# Side chains at a minibinder interface

The target is a xylanase inhibitor N-terminal domain-containing protein from Mesangiospermae.

Target sequence: MVLKLAPLLAVVFLLTGHGSAARCRDNKPRVQQTQVGFGEPPRFVVVVQNSCPMCPAVDVHINCGGFPQSLADPKVVMVIGYDDCVVNGGLPLAPLQKLSFNYTHERFGMSPKSWFLQCE

Starting binder sequence: NDNDGYTPGEIAGYIRRSLARLRALYAERRAIKASGDDSDAARRRLRELIREFRAEFKELFDFMRDRPSLQHLLIPLYKFYRAIFVPA

This is the structural model for those sequences.
Amino acid sequence: MVLKLAPLLAVVFLLTGHGSAARCRDNKPRVQQTQVGFGEPPRFVVVVQNSCPMCPAVDVHINCGGFPQSLADPKVVMVIGYDDCVVNGGLPLAPLQKLSFNYTHERFGMSPKSWFLQCE
Amino acid sequence: NDNDGYTPGEIAGYIRRSLARLRALYAERRAIKASGDDSDAARRRLRELIREFRAEFKELFDFMRDRPSLQHLLIPLYKFYRAIFVPA
Repeated sequence: MVLKLAPLLAVVFLLTGHGSAARCRDNKPRVQQTQVGFGEPPRFVVVVQNSCPMCPAVDVHINCGGFPQSLADPKVVMVIGYDDCVVNGGLPLAPLQKLSFNYTHERFGMSPKSWFLQCE
Repeated sequence: NDNDGYTPGEIAGYIRRSLARLRALYAERRAIKASGDDSDAARRRLRELIREFRAEFKELFDFMRDRPSLQHLLIPLYKFYRAIFVPA
């Protein structure tokens, strides 16, 4: 009796527990920047992705150096201070959702800064 | 251009009403959490409040973003309501 229940429960637990919060524990948003224009100044596309397949990411911030607000739509990326840009106005990015913007200027370094995964 | 066919009074009225609704939704959420009500109905209402708040916030954000003279309000709007985005 116990042996039959224990193996089955362990398998179910492993399958169900494998899919959710554990998979997102280290899933920081991805920030990818690609040059798409090779003139002077160059042009870049920045893609920000919630890399968690299960949970929305809320209040996503990226490092953006001295990125000026005039180069992008604040609906997609809003400059709130030096090296601090808010994505999507702080509103949730759905699981795996991508948002993008482009700019024409010398390259700014961009990377994930802070976020909250809303798993519940 | 900046008014997009609205009078300044219509714009101010919309912003006031939208901010009042955001404030009311935030206050109701606080009241439910403070009451300690953990019923299914309370949990459903809290989820509804979050959805309604985010929808209204998005509409107001977009309204201000579309109007250059109002874009300076975006950061204050975000900072005032940032607490809703951060888990309790």

All structures and binding effects here come from computed models of the complex, not from measurements.

## The two contact helices

Problem: The starting binder is the first working design. Would swapping Y to R at position 78, in helix 3, be an upgrade?

Solution: No, a large predicted downgrade. Y78 hydrogen-bonds to target D59 and H61 and rests against M78, V86 and G89. With R, no reliable complex emerges, suggesting that a charge cannot replace the ring and hydroxyl.

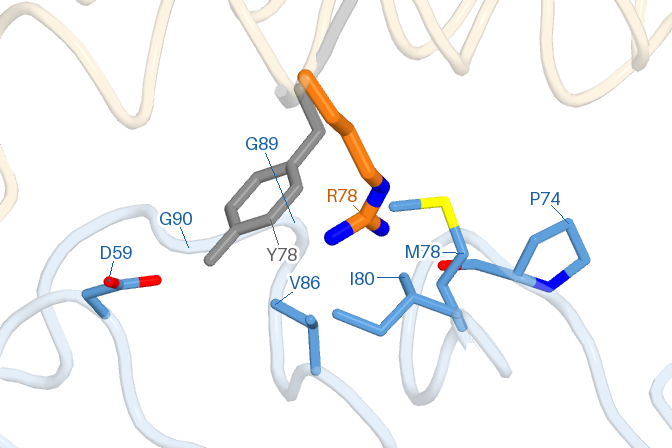
Y (gray) to R (orange) at position 78, overlaid on the working design's pose, with target residues including D59, M78 and V86 in blue. These views use one predicted model apiece and draw its polar contacts as dashes; the text follows the consensus of the predictions, so the two can differ.

Problem: Would R to K at position 54, in helix 2, make binding weaker or stronger?

Solution: Much weaker, the models predict. R54 lies against target L91 and P92 and hydrogen-bonds to Q118. K keeps the charge, yet the binder's placement becomes uncertain, so charge alone seems insufficient.

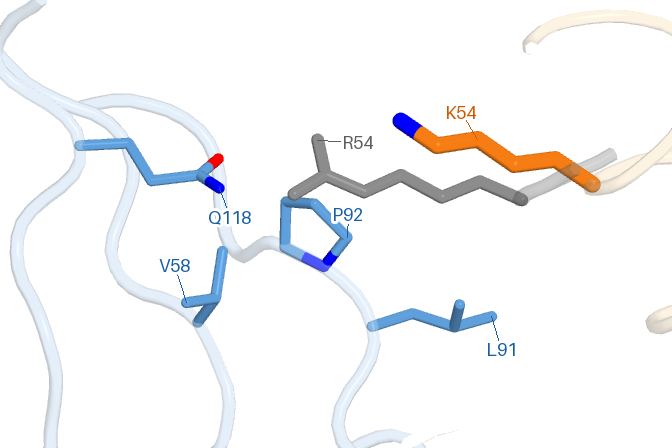
R to K at position 54, near target L91, P92 and Q118.

Problem: Suppose helix 3 takes I to H at position 75 and R to Q at position 82. What happens?

Solution: Predicted binding weakens sharply. I75 touches target M78 and I80, while R82 forms a salt bridge with target D59. The candidate gives up both a hydrophobic side chain and a charge, and either could explain its failure to dock convincingly.

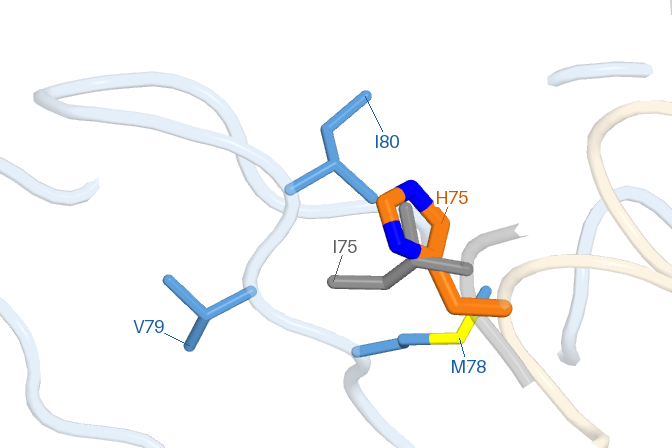
I to H at position 75, near target M78, V79 and I80.

Problem: Does R to T at position 82, alone, make the binder stick better?

Solution: No, modelled binding is worse. The short, neutral T only grazes target D59, and the lost salt bridge probably matters. Binder Y81 gains contacts, but F61, I75 and Y78 each give some up.

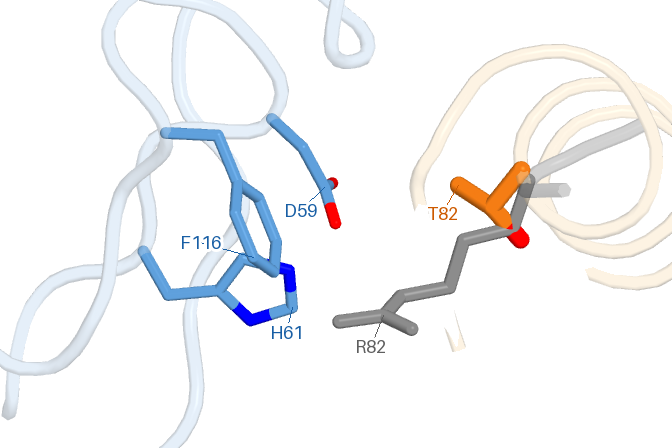
R to T at position 82, near target D59, H61 and F116.

Problem: Would R to L at position 65, in helix 2, plus R to W at position 82 be an upgrade?

Solution: No, a steep computed downgrade. The mutations remove the charges that pair with target D73 and D59, respectively. No dependable complex is found, and their effects cannot be separated.

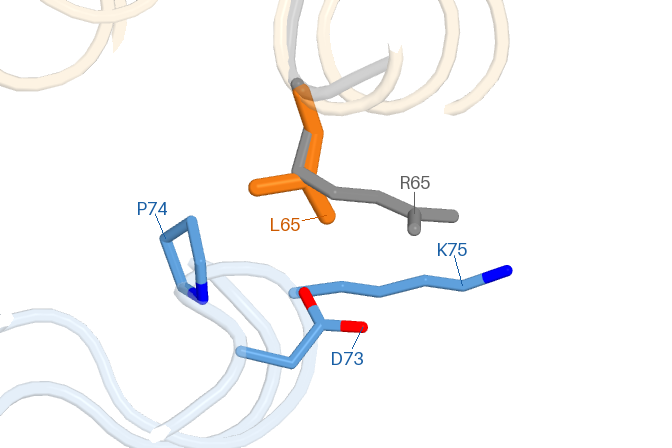
R to L at position 65, overlaid on the working design's pose near target D73, P74 and K75.

Problem: Would a candidate with I to S at position 75 and F to L at position 85 bind more weakly or more strongly?

Solution: Far more weakly, by prediction. F85, late in helix 3, covers target G90 and L91, while I75 meets target M78 and I80. Both replacements offer less nonpolar surface, which may explain why the binder finds no clear seat.

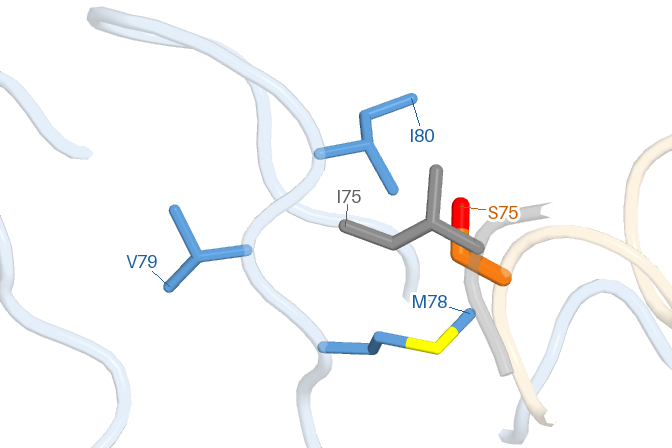
I to S at position 75, near target M78, V79 and I80.

Problem: What follows from introducing R to K at position 54 with R to E at position 65?

Solution: Binding is expected to weaken greatly, and the docking is unreliable. E65 may repel target D73, but K54 already causes a large drop alone.

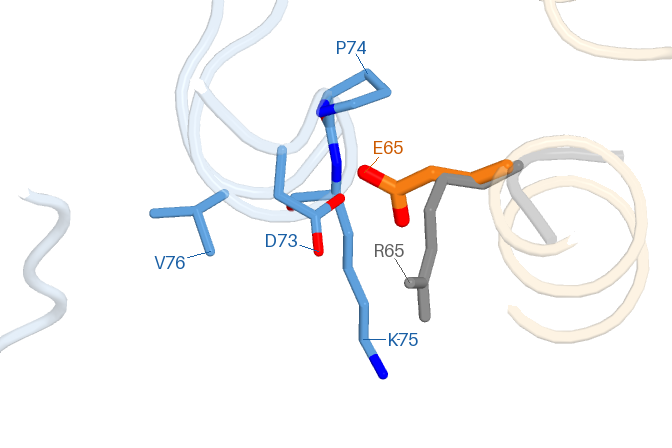
R to E at position 65, overlaid on the working design's pose near target D73, P74 and K75.

Problem: Do F to T at position 61 and K to V at position 79 tighten the binder's hold?

Solution: No, predicted binding is far worse, with no trustworthy arrangement. F61, in helix 2, spans target P74, K75, M78 and G89, whereas K79, in helix 3, merely brushes target I80. Losing the ring is the likelier cause, though neither mutation is tested alone.

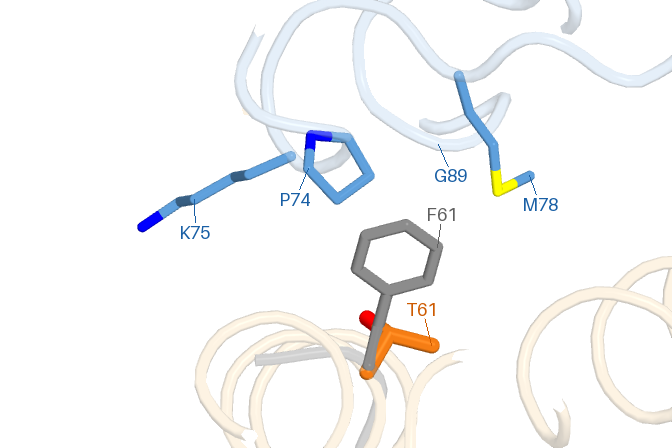
F to T at position 61, overlaid on the working design's pose near target P74, K75, M78 and G89.

## Facing the target loop from D73 to K75

Problem: Suppose the swap is R to V at position 65. Is that an upgrade?

Solution: No, more of a wash in the models. V keeps contact with target P74 and K75, shedding both the salt bridge to D73 and a like charge beside K75. Those effects may cancel. The starting binder remains the working design.

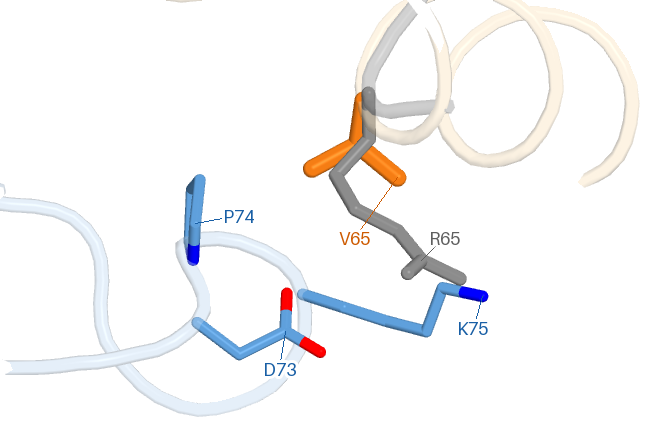
R to V at position 65, near target D73, P74 and K75.

Problem: Would R to A at position 65 give weaker or stronger binding?

Solution: Much stronger, as predicted, and this becomes the working design. A65 touches only target K75. As with V, binder D66 takes over from D62 in the salt bridge to K75, and binder L74 reaches target M78. Here, however, binder I75 also stays against M78. A very small side chain may relieve repulsion while letting both helices settle.

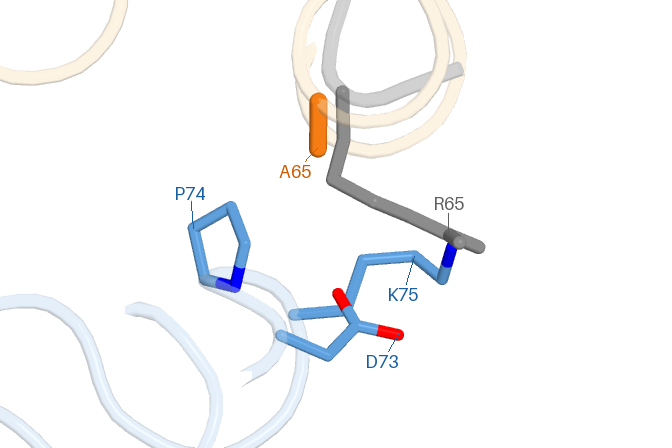
R to A at position 65, near target D73, P74 and K75.

Problem: What happens if this design takes A to M at position 65?

Solution: Computed binding weakens severely. The small contact of A65 with target K75 gives way to an uncertain complex. Perhaps M crowds the loop without the compensating salt bridge that R makes.

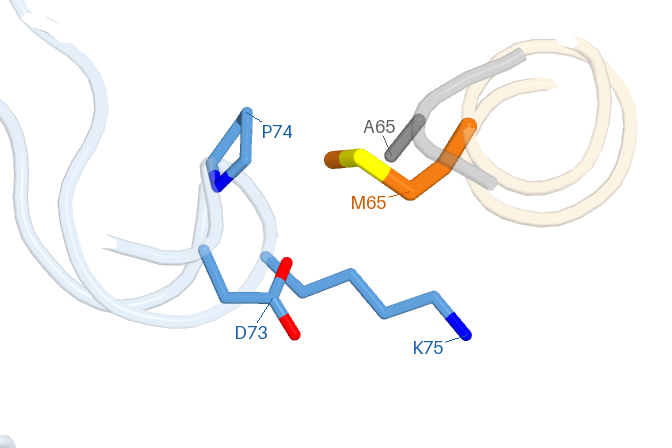
A to M at position 65, near target D73, P74 and K75.

## Around target L91 and the interface edges

Problem: Does F to Y at position 57, in helix 2, help the binder stick?

Solution: Yes, predicted binding improves, and Y57 joins A65 in the working design. The ring still leans on target L91, while the added hydroxyl hydrogen-bonds to the backbone of target G89, the likely source of the gain.

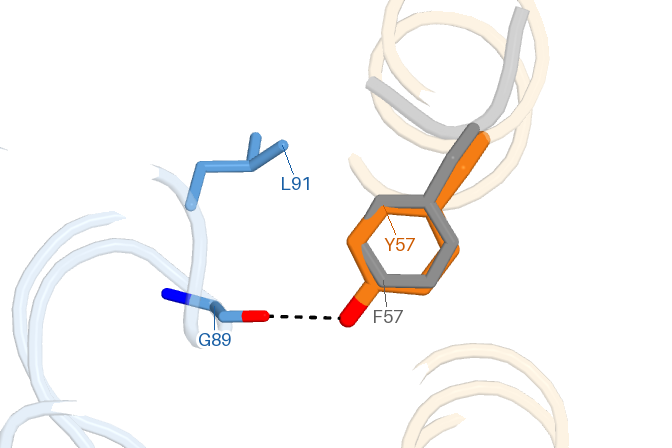
F to Y at position 57, near target G89 and L91.

Problem: Would R to W at position 54 with F to E at position 61 be an upgrade?

Solution: No, a major modelled downgrade. W54 meets target V58, L91 and P92 but lacks the hydrogen bond to Q118. E61 only skims target G89 and L91, and binder Y57 loses its hydrogen bond. Replacing a well-packed ring with a charge looks costly, although W54 may contribute.

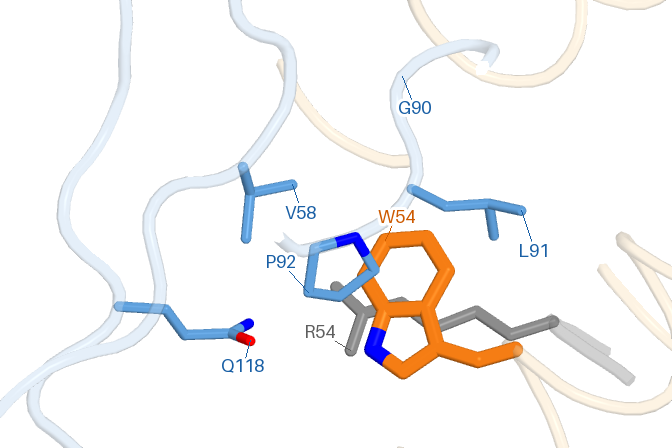
R to W at position 54, near target V58, L91, P92 and Q118.

Problem: Would R to N at position 54 weaken or strengthen binding?

Solution: Probably neither: the predictions are roughly equal, so the working design stands. N retains target L91 but lets go of P92 and Q118, and binder R82 loses its salt bridge. The contacts do not explain why N is tolerated when K is not.

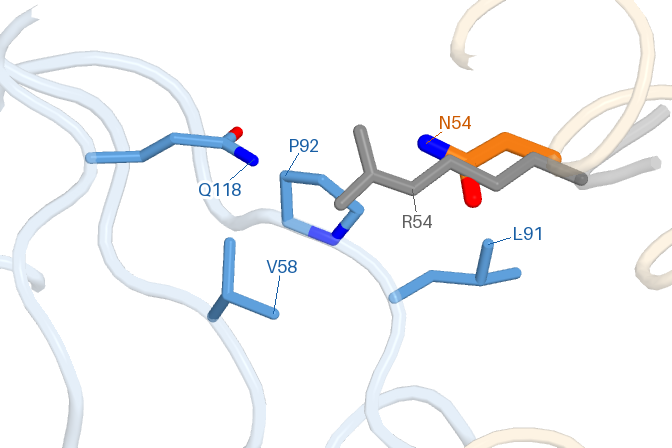
R to N at position 54, near target L91, P92 and Q118.

Problem: Suppose helix 2 takes I to R at position 50 together with R to N at position 54. How does binding respond?

Solution: It is predicted to improve, and both mutations enter the working design. I50 has no consistent target contact, but R50 lies along target Q118 and forms a salt bridge with E120. N54 still touches target L91. Since N54 alone changes little, R50 appears to supply the gain in this pairing.

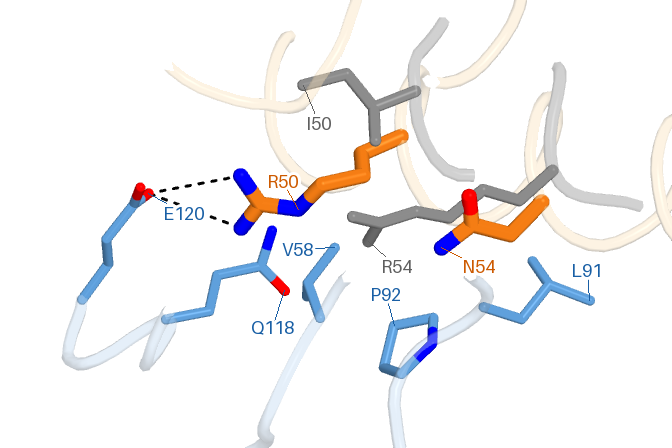
I to R at position 50 and R to N at position 54, near target L91, Q118 and E120.

Problem: Does Q to L at position 71, in helix 3, make the binder stick better?

Solution: No, predicted binding stays about where it was, and the mutation is not kept. Both side chains scarcely reach target P74, so added hydrophobicity probably has little to act on.

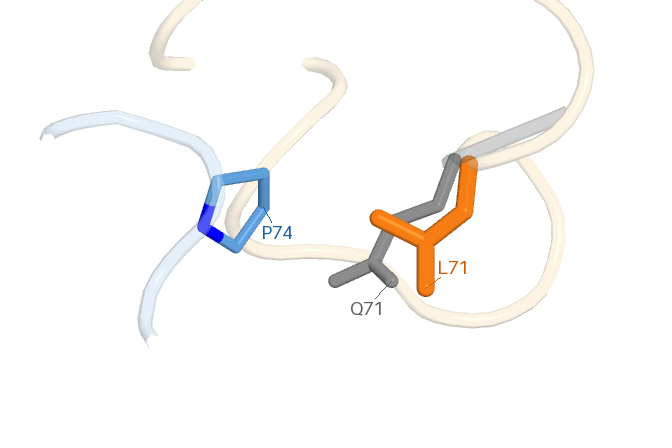
Q to L at position 71, near target P74.

## The whole interface

The best design carries R50, N54, Y57 and A65, and is predicted to bind far better than the start, with a confidently modelled interface.

Final sequence: NDNDGYTPGEIAGYIRRSLARLRALYAERRAIKASGDDSDAARRRLRELRREFNAEYKELFDFMADRPSLQHLLIPLYKFYRAIFVPA

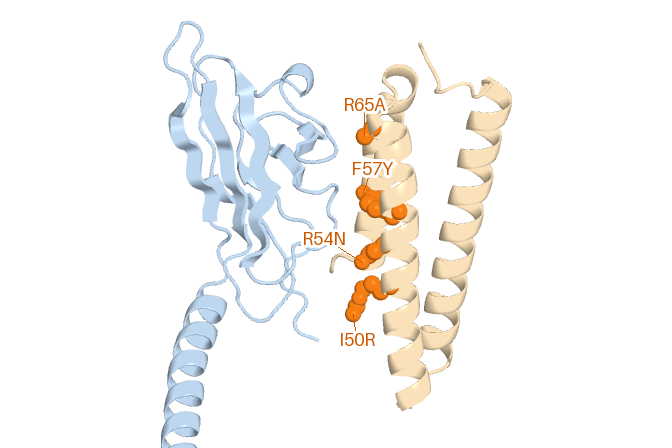
The final complex, with the target pale blue, the binder pale orange and side chains that differ from the start as orange spheres.

The predictions favor an aromatic core on the binder: F61 against target P74 and M78, Y78 hydrogen-bonding to target D59 and H61, and Y57 covering target L91 while bonding to the G89 backbone. Hydrophobic binder L74 and I75 extend this core over target M78 and I80.

At the edges, they favor a very small residue at binder position 65 and complementary charges, with binder D66 facing target K75 and binder R50 facing target E120. Position 54 accepts R or N. R is preferred to T at position 82, although its salt bridge is absent from the final model.

They argue against K at position 54, M at position 65 and R at position 78. Polar replacements for F61 or I75 also look unfavorable, though that evidence comes only from paired mutations.